An arginine on a strand of the target offers its positive charge to the binding site, with a serine- and threonine-bearing loop beside it and a second arginine nearby. The target is an SH2 domain-containing protein from Percomorphaceae, and its partner is a 71-residue minibinder.

Target sequence: MEREGLFIQSIYYGKIGSVVTERLLERFGQDGSFLLRDSETVQGAYCLCVRKAPFVYTYRLSHSTSGWSLQDSGESLRRFEALESLINHYRRVTVTRVGIVPLIAPLNKTQIPDSICEEFLYLEMSSGSSKT

Starting binder sequence: SPIREAIREHLRHHLSAGTFAEAERALERGELFDLAGYPFAILPKVDPDQRGSVERLAEHVLELAKREAAQ

Backbone model:
């Protein structure tokens, strides 16, 4: 993710988990708002999360030497050299052809107040803290 | 019913095939209230990447069931 351009970095939230993702998209997004985060399930994978109220739809992205792909789309064999190219492609195609919800408006991290970002990170640290 | 079909499509989209098969069998037998509780019963089996959306589905279905009962 560090090698991606400024657009991808602006919508990449890191390891925030599915619960925080729901809260961000509900509070600061609208229908068609989307973001990127780490997969909690598959190491090295990412999630493209898209709001279509009242739900958030989560699609796993994989990155290999062949490029980026969106799992569970109607075009799961299609590969992209850059992640921004993948996102731009799926913003242009019709939902009925590829079976994903519309990607309309990226949820840029600059749209979220710093105090709210700190609050969510604090909650993640508190809930993720465990004793060995 | 239209509510059951909406729930089925949402679960199919967000669950693994094995977990969906369990949910589908419960969906076919359940009343709306029983169905509304089902997503919580399977939360430990849900892919962590999808857990938030399954919780929201359960809340939404329960809300709809309460509205129908109050008519």
């Amino acid at each position: 993710m560090e090698r991606e351009g400024l657009f991808i970095q602006s919508i990449y939230y890191g390891k925030i988990g599915s619960v925080v993702t729901e809260r961000l998209l509900e509070r600061f997004g609208q229908d068609g708002s989307f973001l990127l985060r780490d997969s909690e399930t598959v190491q090295g994978a990412y999630c493209l999360c898209v709001r279509k109220a009242p739900f958030v739809y989560t699609y796993r992205l994989s990155h290999s030497t062949s490029g980026w792909s969106l799992q569970d789309s109607g075009e799961s064999l299609r590969r992209f050299e850059a992640l921004e190219s993948l996102i731009n492609h799926y913003r242009r195609v019709t939902v009925t052809r590829v079976g994903i919800v519309p990607l309309i408006a990226p949820l840029n991290k600059t749209q979220i107040p710093d105090s709210i970002c700190e609050e969510f990170l604090y909650l993640e640290m508190s809930s993720g803290s465990s004793k060995t | 019913s239209p509510i059951r079909e909406a729930i089925r499509e949402h679960l199919r989209h967000h669950l693994s095939a094995g977990t969906f098969a369990e949910a589908e069998r419960a969906l076919e037998r359940g009343e709306l209230f029983d169905l509304a509780g089902y997503p919580f019963a399977i939360l430990p089996k849900v892919d962590p990447d999808q857990r938030g959306s399954v919780e929201r589905l359960a809340e939404h279905v329960l809300e709809l069931a309460k509205r129908e009962a109050a008519q």

All structures and effects described here are computed, with none measured in an experiment. That first arginine is the target's Arg37. A binder loop lies against it, while binder helices 1 and 4 meet a target strand carrying Phe55 and Tyr57. Each round alters the current lead, the best design so far, and changes always name binder residues.

Round 1 combines Asp47Glu, Asp49Glu, Arg51Gln and Leu57Lys. In the binder loop, Asp47 contacts the target's Thr41 and Arg60, and Asp49 forms salt bridges with target Arg37 and Arg60. On helix 4, Arg51 grazes target Ser18 and Leu57 rests on target Phe55. The set is predicted to weaken binding and yields no reliable placement. Longer acids may fit the arginine pocket poorly, though any of the changes could be responsible.

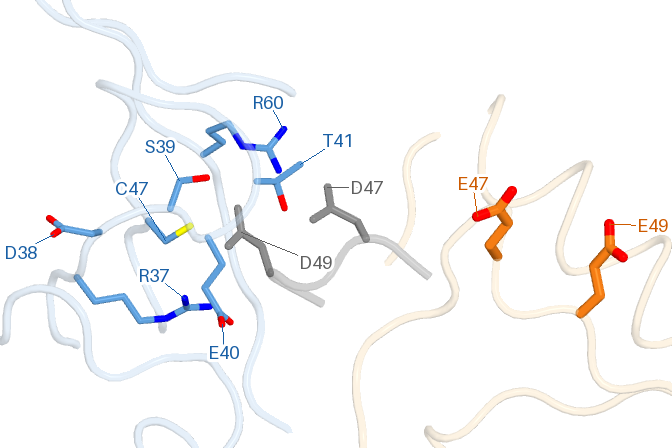
Asp49Glu and Asp47Glu overlaid on the earlier pose near target Arg37, Thr41 and Arg60, with old side chains gray, new ones orange and target residues blue. These views use one predicted model apiece and draw its polar contacts as dashes; the discussion ignores those that don't recur across predictions.

Round 2 tries His14Lys, Asp49Glu, Arg56Glu and Leu57Met. Besides the pocket aspartate and the leucine on target Phe55, these replace a helix 1 histidine touching target Tyr57 and a helix 4 arginine paired with target Glu26. The variant comes out behind in the prediction. Its contacts are uncertain, but an acid facing target Glu22 and Glu26 would plausibly be repelled.

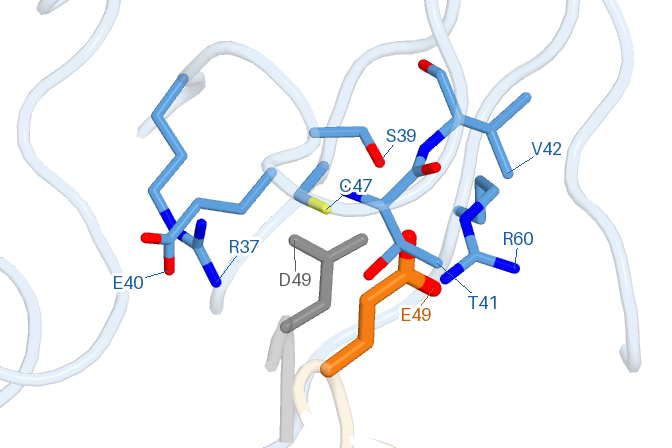
Asp49Glu overlaid on the earlier pose, with target Arg37, Ser39 and Arg60.

In round 3, His10Met, His13Ile and His14Met replace the helix 1 histidines lying against target Phe55 and Tyr57, while Asp49His replaces the acid between the arginines. The result is a predicted loss, with no dependable model of the complex. A mostly neutral histidine probably cannot reproduce the aspartate's salt bridges.

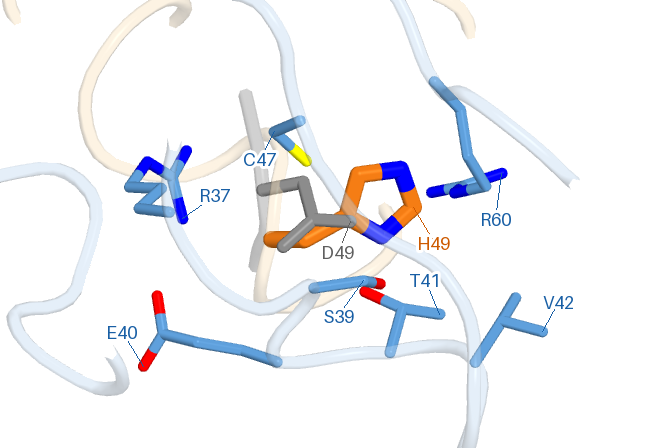
Asp49His overlaid on the earlier pose, with target Arg37, Ser39 and Arg60.

Round 4 makes Arg67Glu alone, at a helix 4 position with no lasting target contact. Predicted binding is essentially unchanged, and the change is not kept. The glutamate also stays clear of the target, which likely explains why reversing the charge matters so little.

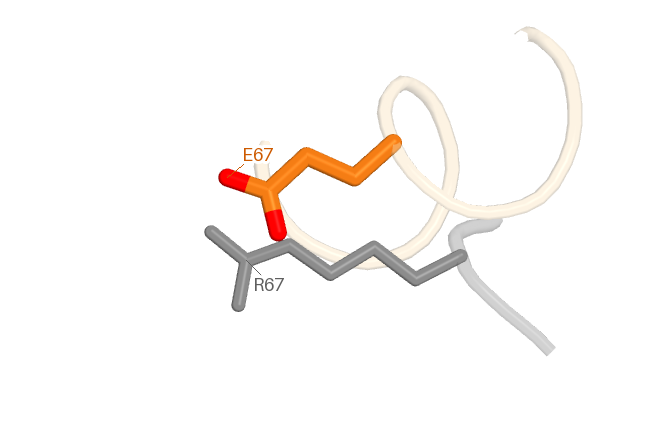
Arg67Glu, with no target residue near enough to draw.

Round 5 brings His10Asn, Gln50Lys, Arg56Val and Leu57Arg. Binder His10 and Leu57 touch target Phe55, loop residue Gln50 hydrogen-bonds to the backbone of target Thr58, and Arg56 pairs with target Glu26. Binding is predicted to weaken, and the binder's position becomes unclear. More polar neighbors may suit the target's phenyl ring poorly.

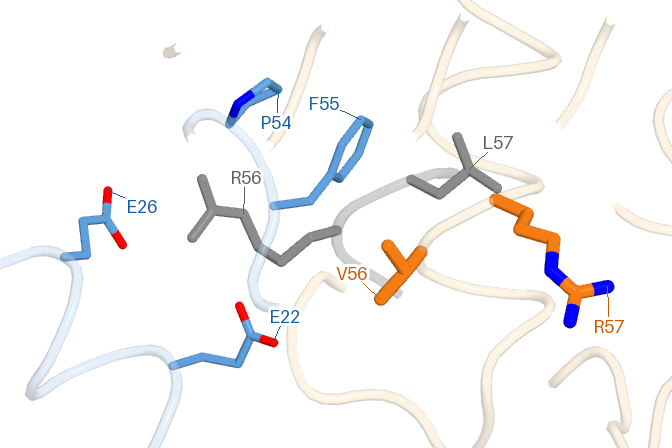
Leu57Arg and Arg56Val overlaid on the earlier pose, with target Glu22, Glu26 and Phe55.

Round 6 tests Gln50Tyr, exchanging the loop glutamine that bonds to the backbone of target Thr58. A large predicted gain follows, and this becomes the current lead. The tyrosine lies against Thr58 instead. Binder Ile7 now reaches target Phe55, and binder His10 and His13 hydrogen-bond to the backbones of target Val56 and Thr58, respectively, although His13 leaves target Tyr57. The broad ring may help seat helix 1 along the strand.

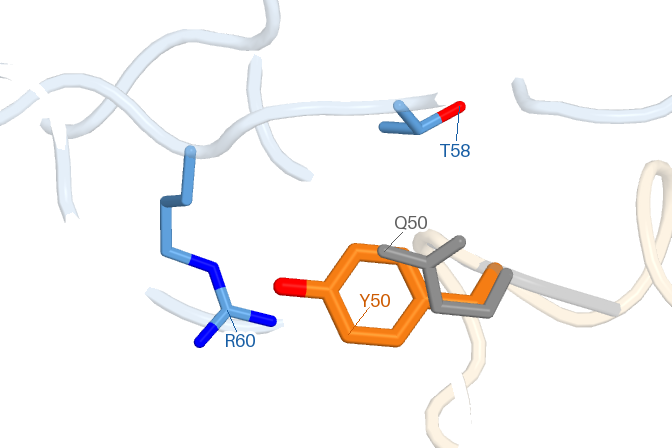
Gln50Tyr with target Thr58 and Arg60.

Round 7 joins Ile7Leu, His13Asn, Asp49Arg and Ser53Tyr. On the target, the isoleucine touches Phe55, the histidine meets Thr58 and Tyr59, the aspartate bridges the arginines, and the helix 4 serine bonds to Glu22 and the Val56 backbone. The variant falls far behind in the prediction and cannot be placed with confidence. A positive charge between two arginines is a likely cause.

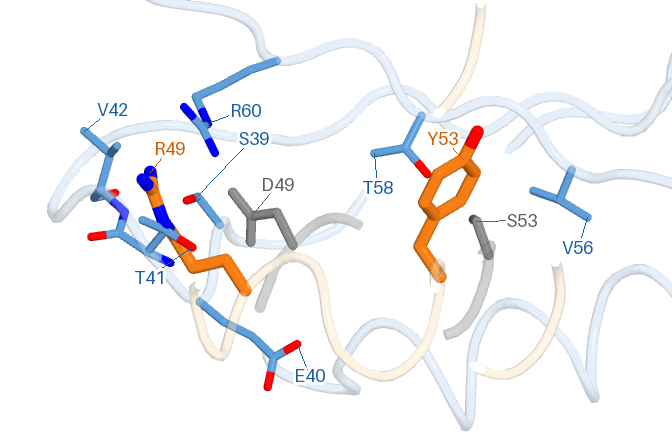
Asp49Arg and Ser53Tyr overlaid on the earlier pose, with target Ser39, Val56 and Arg60.

Round 8 isolates Asp49Leu. Beyond its salt bridges, the aspartate hydrogen-bonds to target Ser39 and the backbones of target Glu40 and Thr41. This change alone is predicted to weaken binding greatly, leaving no trustworthy arrangement. Leucine has a similar branched shape but no charge or side-chain hydrogen bonding, so the pocket appears to need the carboxylate's chemistry.

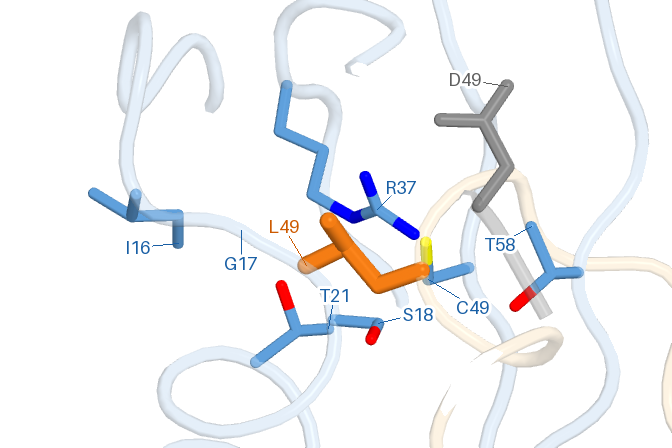
Asp49Leu overlaid on the earlier pose, with target Ser18, Arg37 and Thr58.

Round 9 applies His10Phe, Asp49Gln, Tyr50Thr and Ser53Ile. The outgoing residues contact, in order, the target's aromatic strand, its arginine pocket, its Thr58, and its Glu22 and Val56. The predicted loss is large, and the new contacts are unresolved. Glutamine can hydrogen-bond but lacks charge, which may be enough to explain the result, though the other changes could contribute.

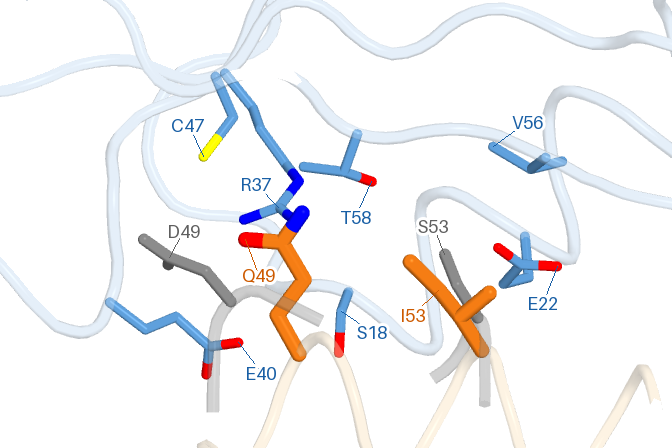
Asp49Gln and Ser53Ile overlaid on the earlier pose, with target Glu22, Arg37 and Val56.

Round 10 makes Arg56Asn, where the arginine lies along target Glu22 and forms a salt bridge with target Glu26. It comes out far behind in the prediction, with no settled binding geometry. A short polar side chain probably offers neither the reach nor the surface to replace those contacts.

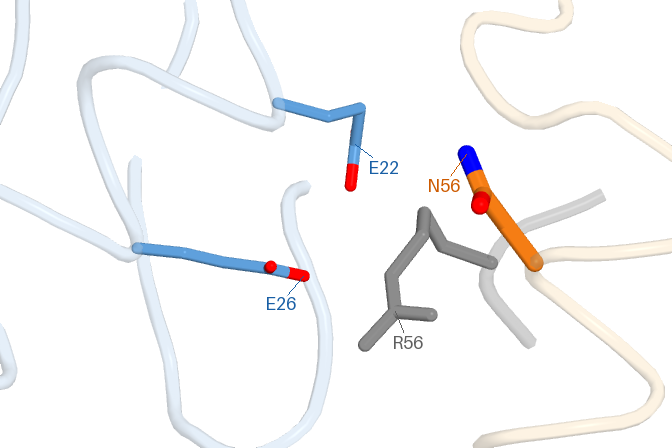
Arg56Asn overlaid on the earlier pose, with target Glu22 and Glu26.

Round 11 turns to His60Phe on helix 4. The histidine touches target Pro54 and Phe55 and hydrogen-bonds to the proline's backbone. The change is predicted to strengthen binding and joins Tyr50 in the current lead. Phenylalanine keeps both neighbors without the hydrogen bond, while binder Arg56 no longer lies along target Glu22. This nonpolar patch seems to prefer a nonpolar ring.

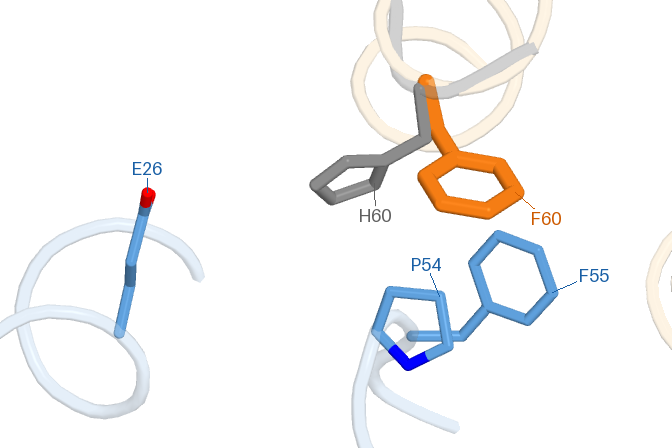
His60Phe with target Glu26, Pro54 and Phe55.

Round 12 combines His10Trp, Ala26Met, Arg56Phe and Leu57Phe. Binder His10 contacts target Phe55, Val56 and Tyr57, Ala26 on helix 2 has no stable target contact, Arg56 pairs with target Glu26, and Leu57 touches target Phe55. The variant comes out ahead in the prediction, and all four changes are carried forward.

All three new aromatic side chains meet target Phe55. Binder Trp10 also lies against target Tyr57 and makes a backbone hydrogen bond to it, Phe56 reaches target Pro54, and Met26 remains uninvolved. Binder Glu9 gains a salt bridge with target Lys52, while His13, His14 and Ser53 give up hydrogen bonds. Burying the target's ring plausibly outweighs the lost polar contacts, but no single change can take the credit.

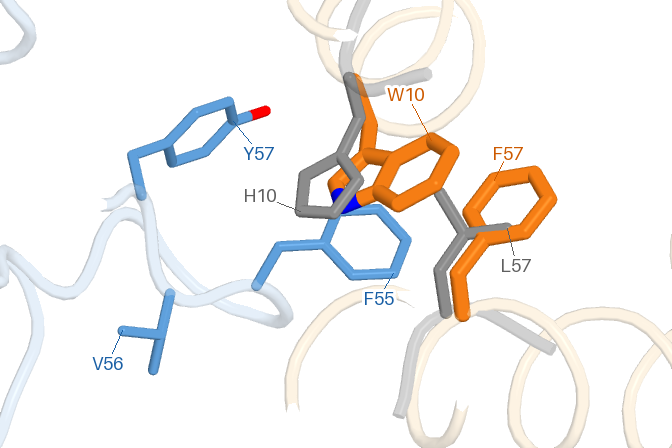
His10Trp and Leu57Phe with target Phe55, Val56 and Tyr57.

Round 13 introduces Ser53Pro. The serine bonds through its backbone to target Glu22 and through its side chain to the backbone of target Val56. Binding is predicted to weaken sharply, and no credible placement emerges. Proline has neither a backbone NH nor a hydroxyl, so it probably forfeits both bonds.

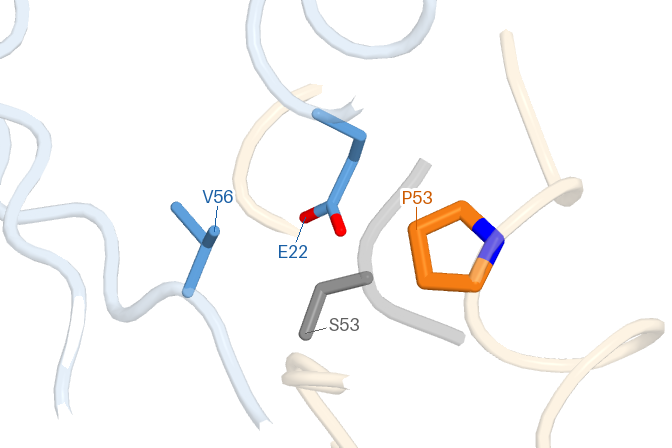
Ser53Pro overlaid on the earlier pose, with target Glu22 and Val56.

Round 14 tries Glu9Lys, Arg12Lys, Phe56Arg and Phe57Asn. On helix 1, Glu9 pairs with target Lys52 and Arg12 has no persistent target partner, while both phenylalanines touch target Phe55. A large predicted loss results. Binder Lys9 only brushes the target, Arg56 regains the bridge to target Glu26, Asn57 still touches Phe55, and Asp49 loses hydrogen bonds to target Thr41. The restored bridge apparently cannot offset a broken charge pair and two missing rings.

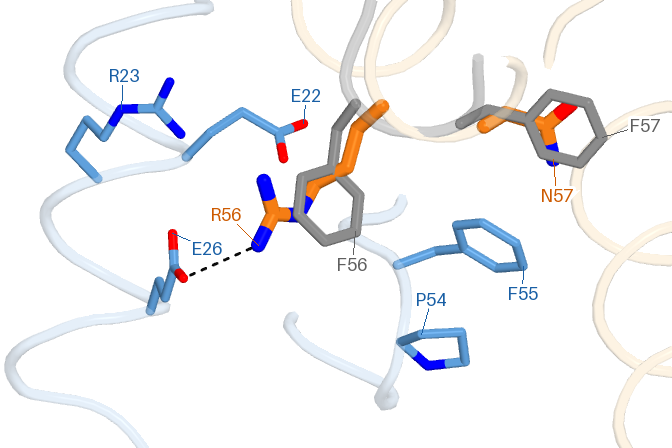
Phe56Arg and Phe57Asn with target Glu26, Pro54 and Phe55.

Round 15 groups Trp10His, Arg12Lys, Tyr50Asp and Phe56Arg. The tryptophan and phenylalanine flank target Phe55, the tyrosine covers target Thr58, and the arginine has no steady contact. This set is predicted to weaken binding greatly. Its geometry is uncertain, but removing three large aromatic side chains likely strips away much of the buried surface.

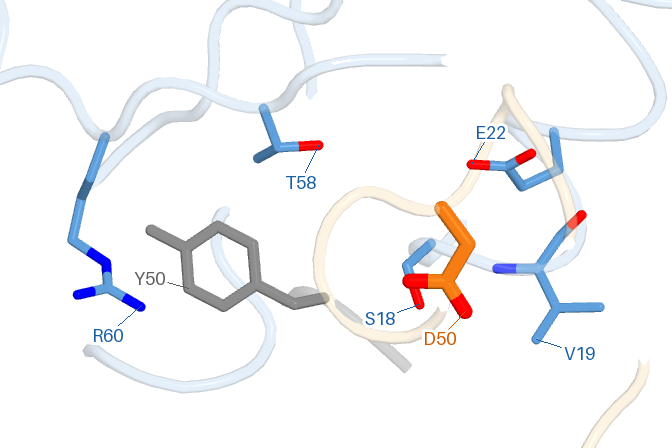
Tyr50Asp overlaid on the earlier pose, with target Glu22, Thr58 and Arg60.

Round 16 makes Arg12Lys, His13Tyr, Tyr50Gln and Phe56Ile. Apart from the unengaged arginine, the old residues touch the target at Tyr57 and Tyr59, at Thr58, and at Pro54 and Phe55, respectively. The variant lands far behind in the prediction, without a reliable interface. Undoing the tyrosine of round 6 is a plausible contributor.

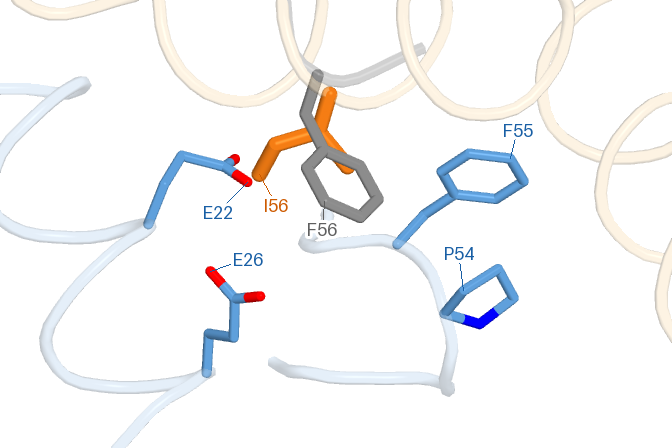
Phe56Ile overlaid on the earlier pose, with target Glu26, Pro54 and Phe55.

Round 17 combines Arg12Gln, His14Val, Asp47Asn and Asp49His. Binder Arg12 lacks a regular target contact, His14 touches target Tyr57, and both aspartates pair with target Arg60, with Asp49 also holding target Arg37. The predicted loss is large and the placement doubtful. Neutralizing both acids probably leaves the target's arginines without a countercharge.

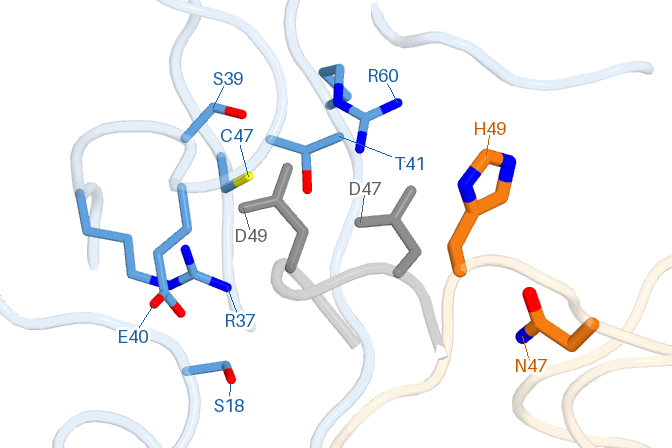
Asp49His and Asp47Asn overlaid on the earlier pose, with target Arg37, Thr41 and Arg60.

Round 18 tests Phe56Leu, replacing a ring that rests on target Pro54 and Phe55. It is predicted to weaken binding substantially. The leucine touches target Val56 instead, and binder Pro48 and Asp49 each lose a contact with target Thr41. Hydrophobicity alone seems insufficient here, and the ring's reach and flat face probably matter.

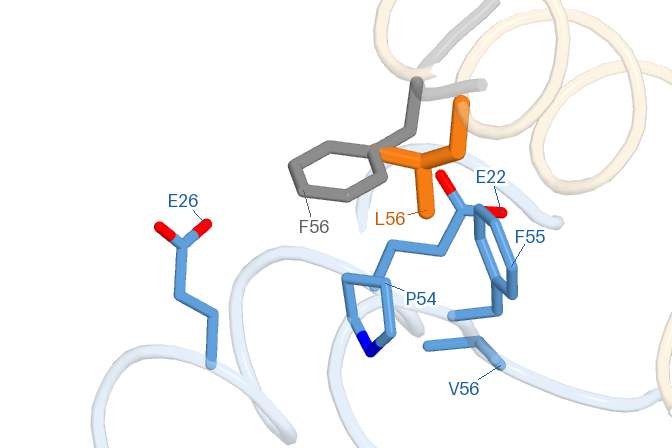
Phe56Leu with target Pro54, Phe55 and Val56.

Round 19 makes His13Ile, where the histidine lies against target Tyr57 and Tyr59. The prediction puts it far behind the current lead. Isoleucine retains only Tyr57, binder Trp10 loses its backbone hydrogen bond to that residue, and binder Pro48 leaves target Thr41. A branched side chain may span the two tyrosines less well than a flat ring.

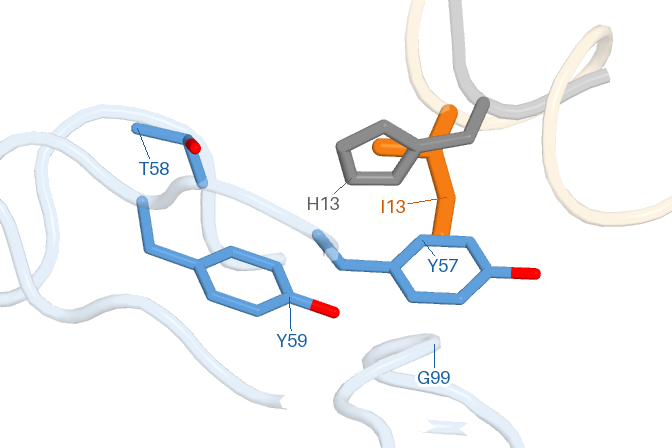
His13Ile with target Tyr57, Thr58 and Tyr59.

The best design overall is the lead from round 12, predicted to bind far better than the start and modelled with a confident interface. It carries His10Trp, Ala26Met, Gln50Tyr, Arg56Phe, Leu57Phe and His60Phe.

Final binder sequence: SPIREAIREWLRHHLSAGTFAEAERMLERGELFDLAGYPFAILPKVDPDYRGSVEFFAEFVLELAKREAAQ

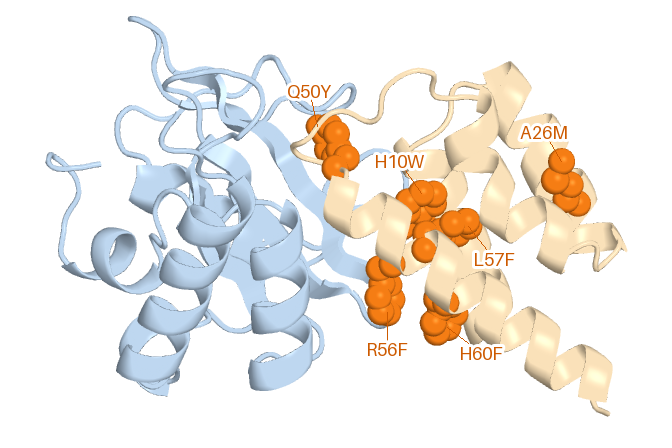
The final complex, with the target pale blue, the binder pale orange and side chains that differ from the start as orange spheres.

The predictions favor a binder that serves both a charged pocket and an aromatic patch. The pocket, formed by target Arg37, Arg60 and the Ser39 to Thr41 loop, prefers aspartate at binder position 49. Every replacement falls behind, although only leucine is tested alone. Binder Asp47 adds a supporting salt bridge, Tyr50 covers target Thr58, and Ser53 supplies hydrogen bonds through both backbone and side chain.

Around target Pro54, Phe55 and Tyr57, the predictions favor aromatic side chains. Single changes support binder Phe56 and Phe60, whereas Trp10 and Phe57 are supported only as part of a group. Binder His13 suits the target's two tyrosines, and Glu9 complements target Lys52. The choices to avoid are a neutral or positive residue at binder position 49, proline at 53, a shorter side chain such as asparagine or leucine at 56, and isoleucine at 13.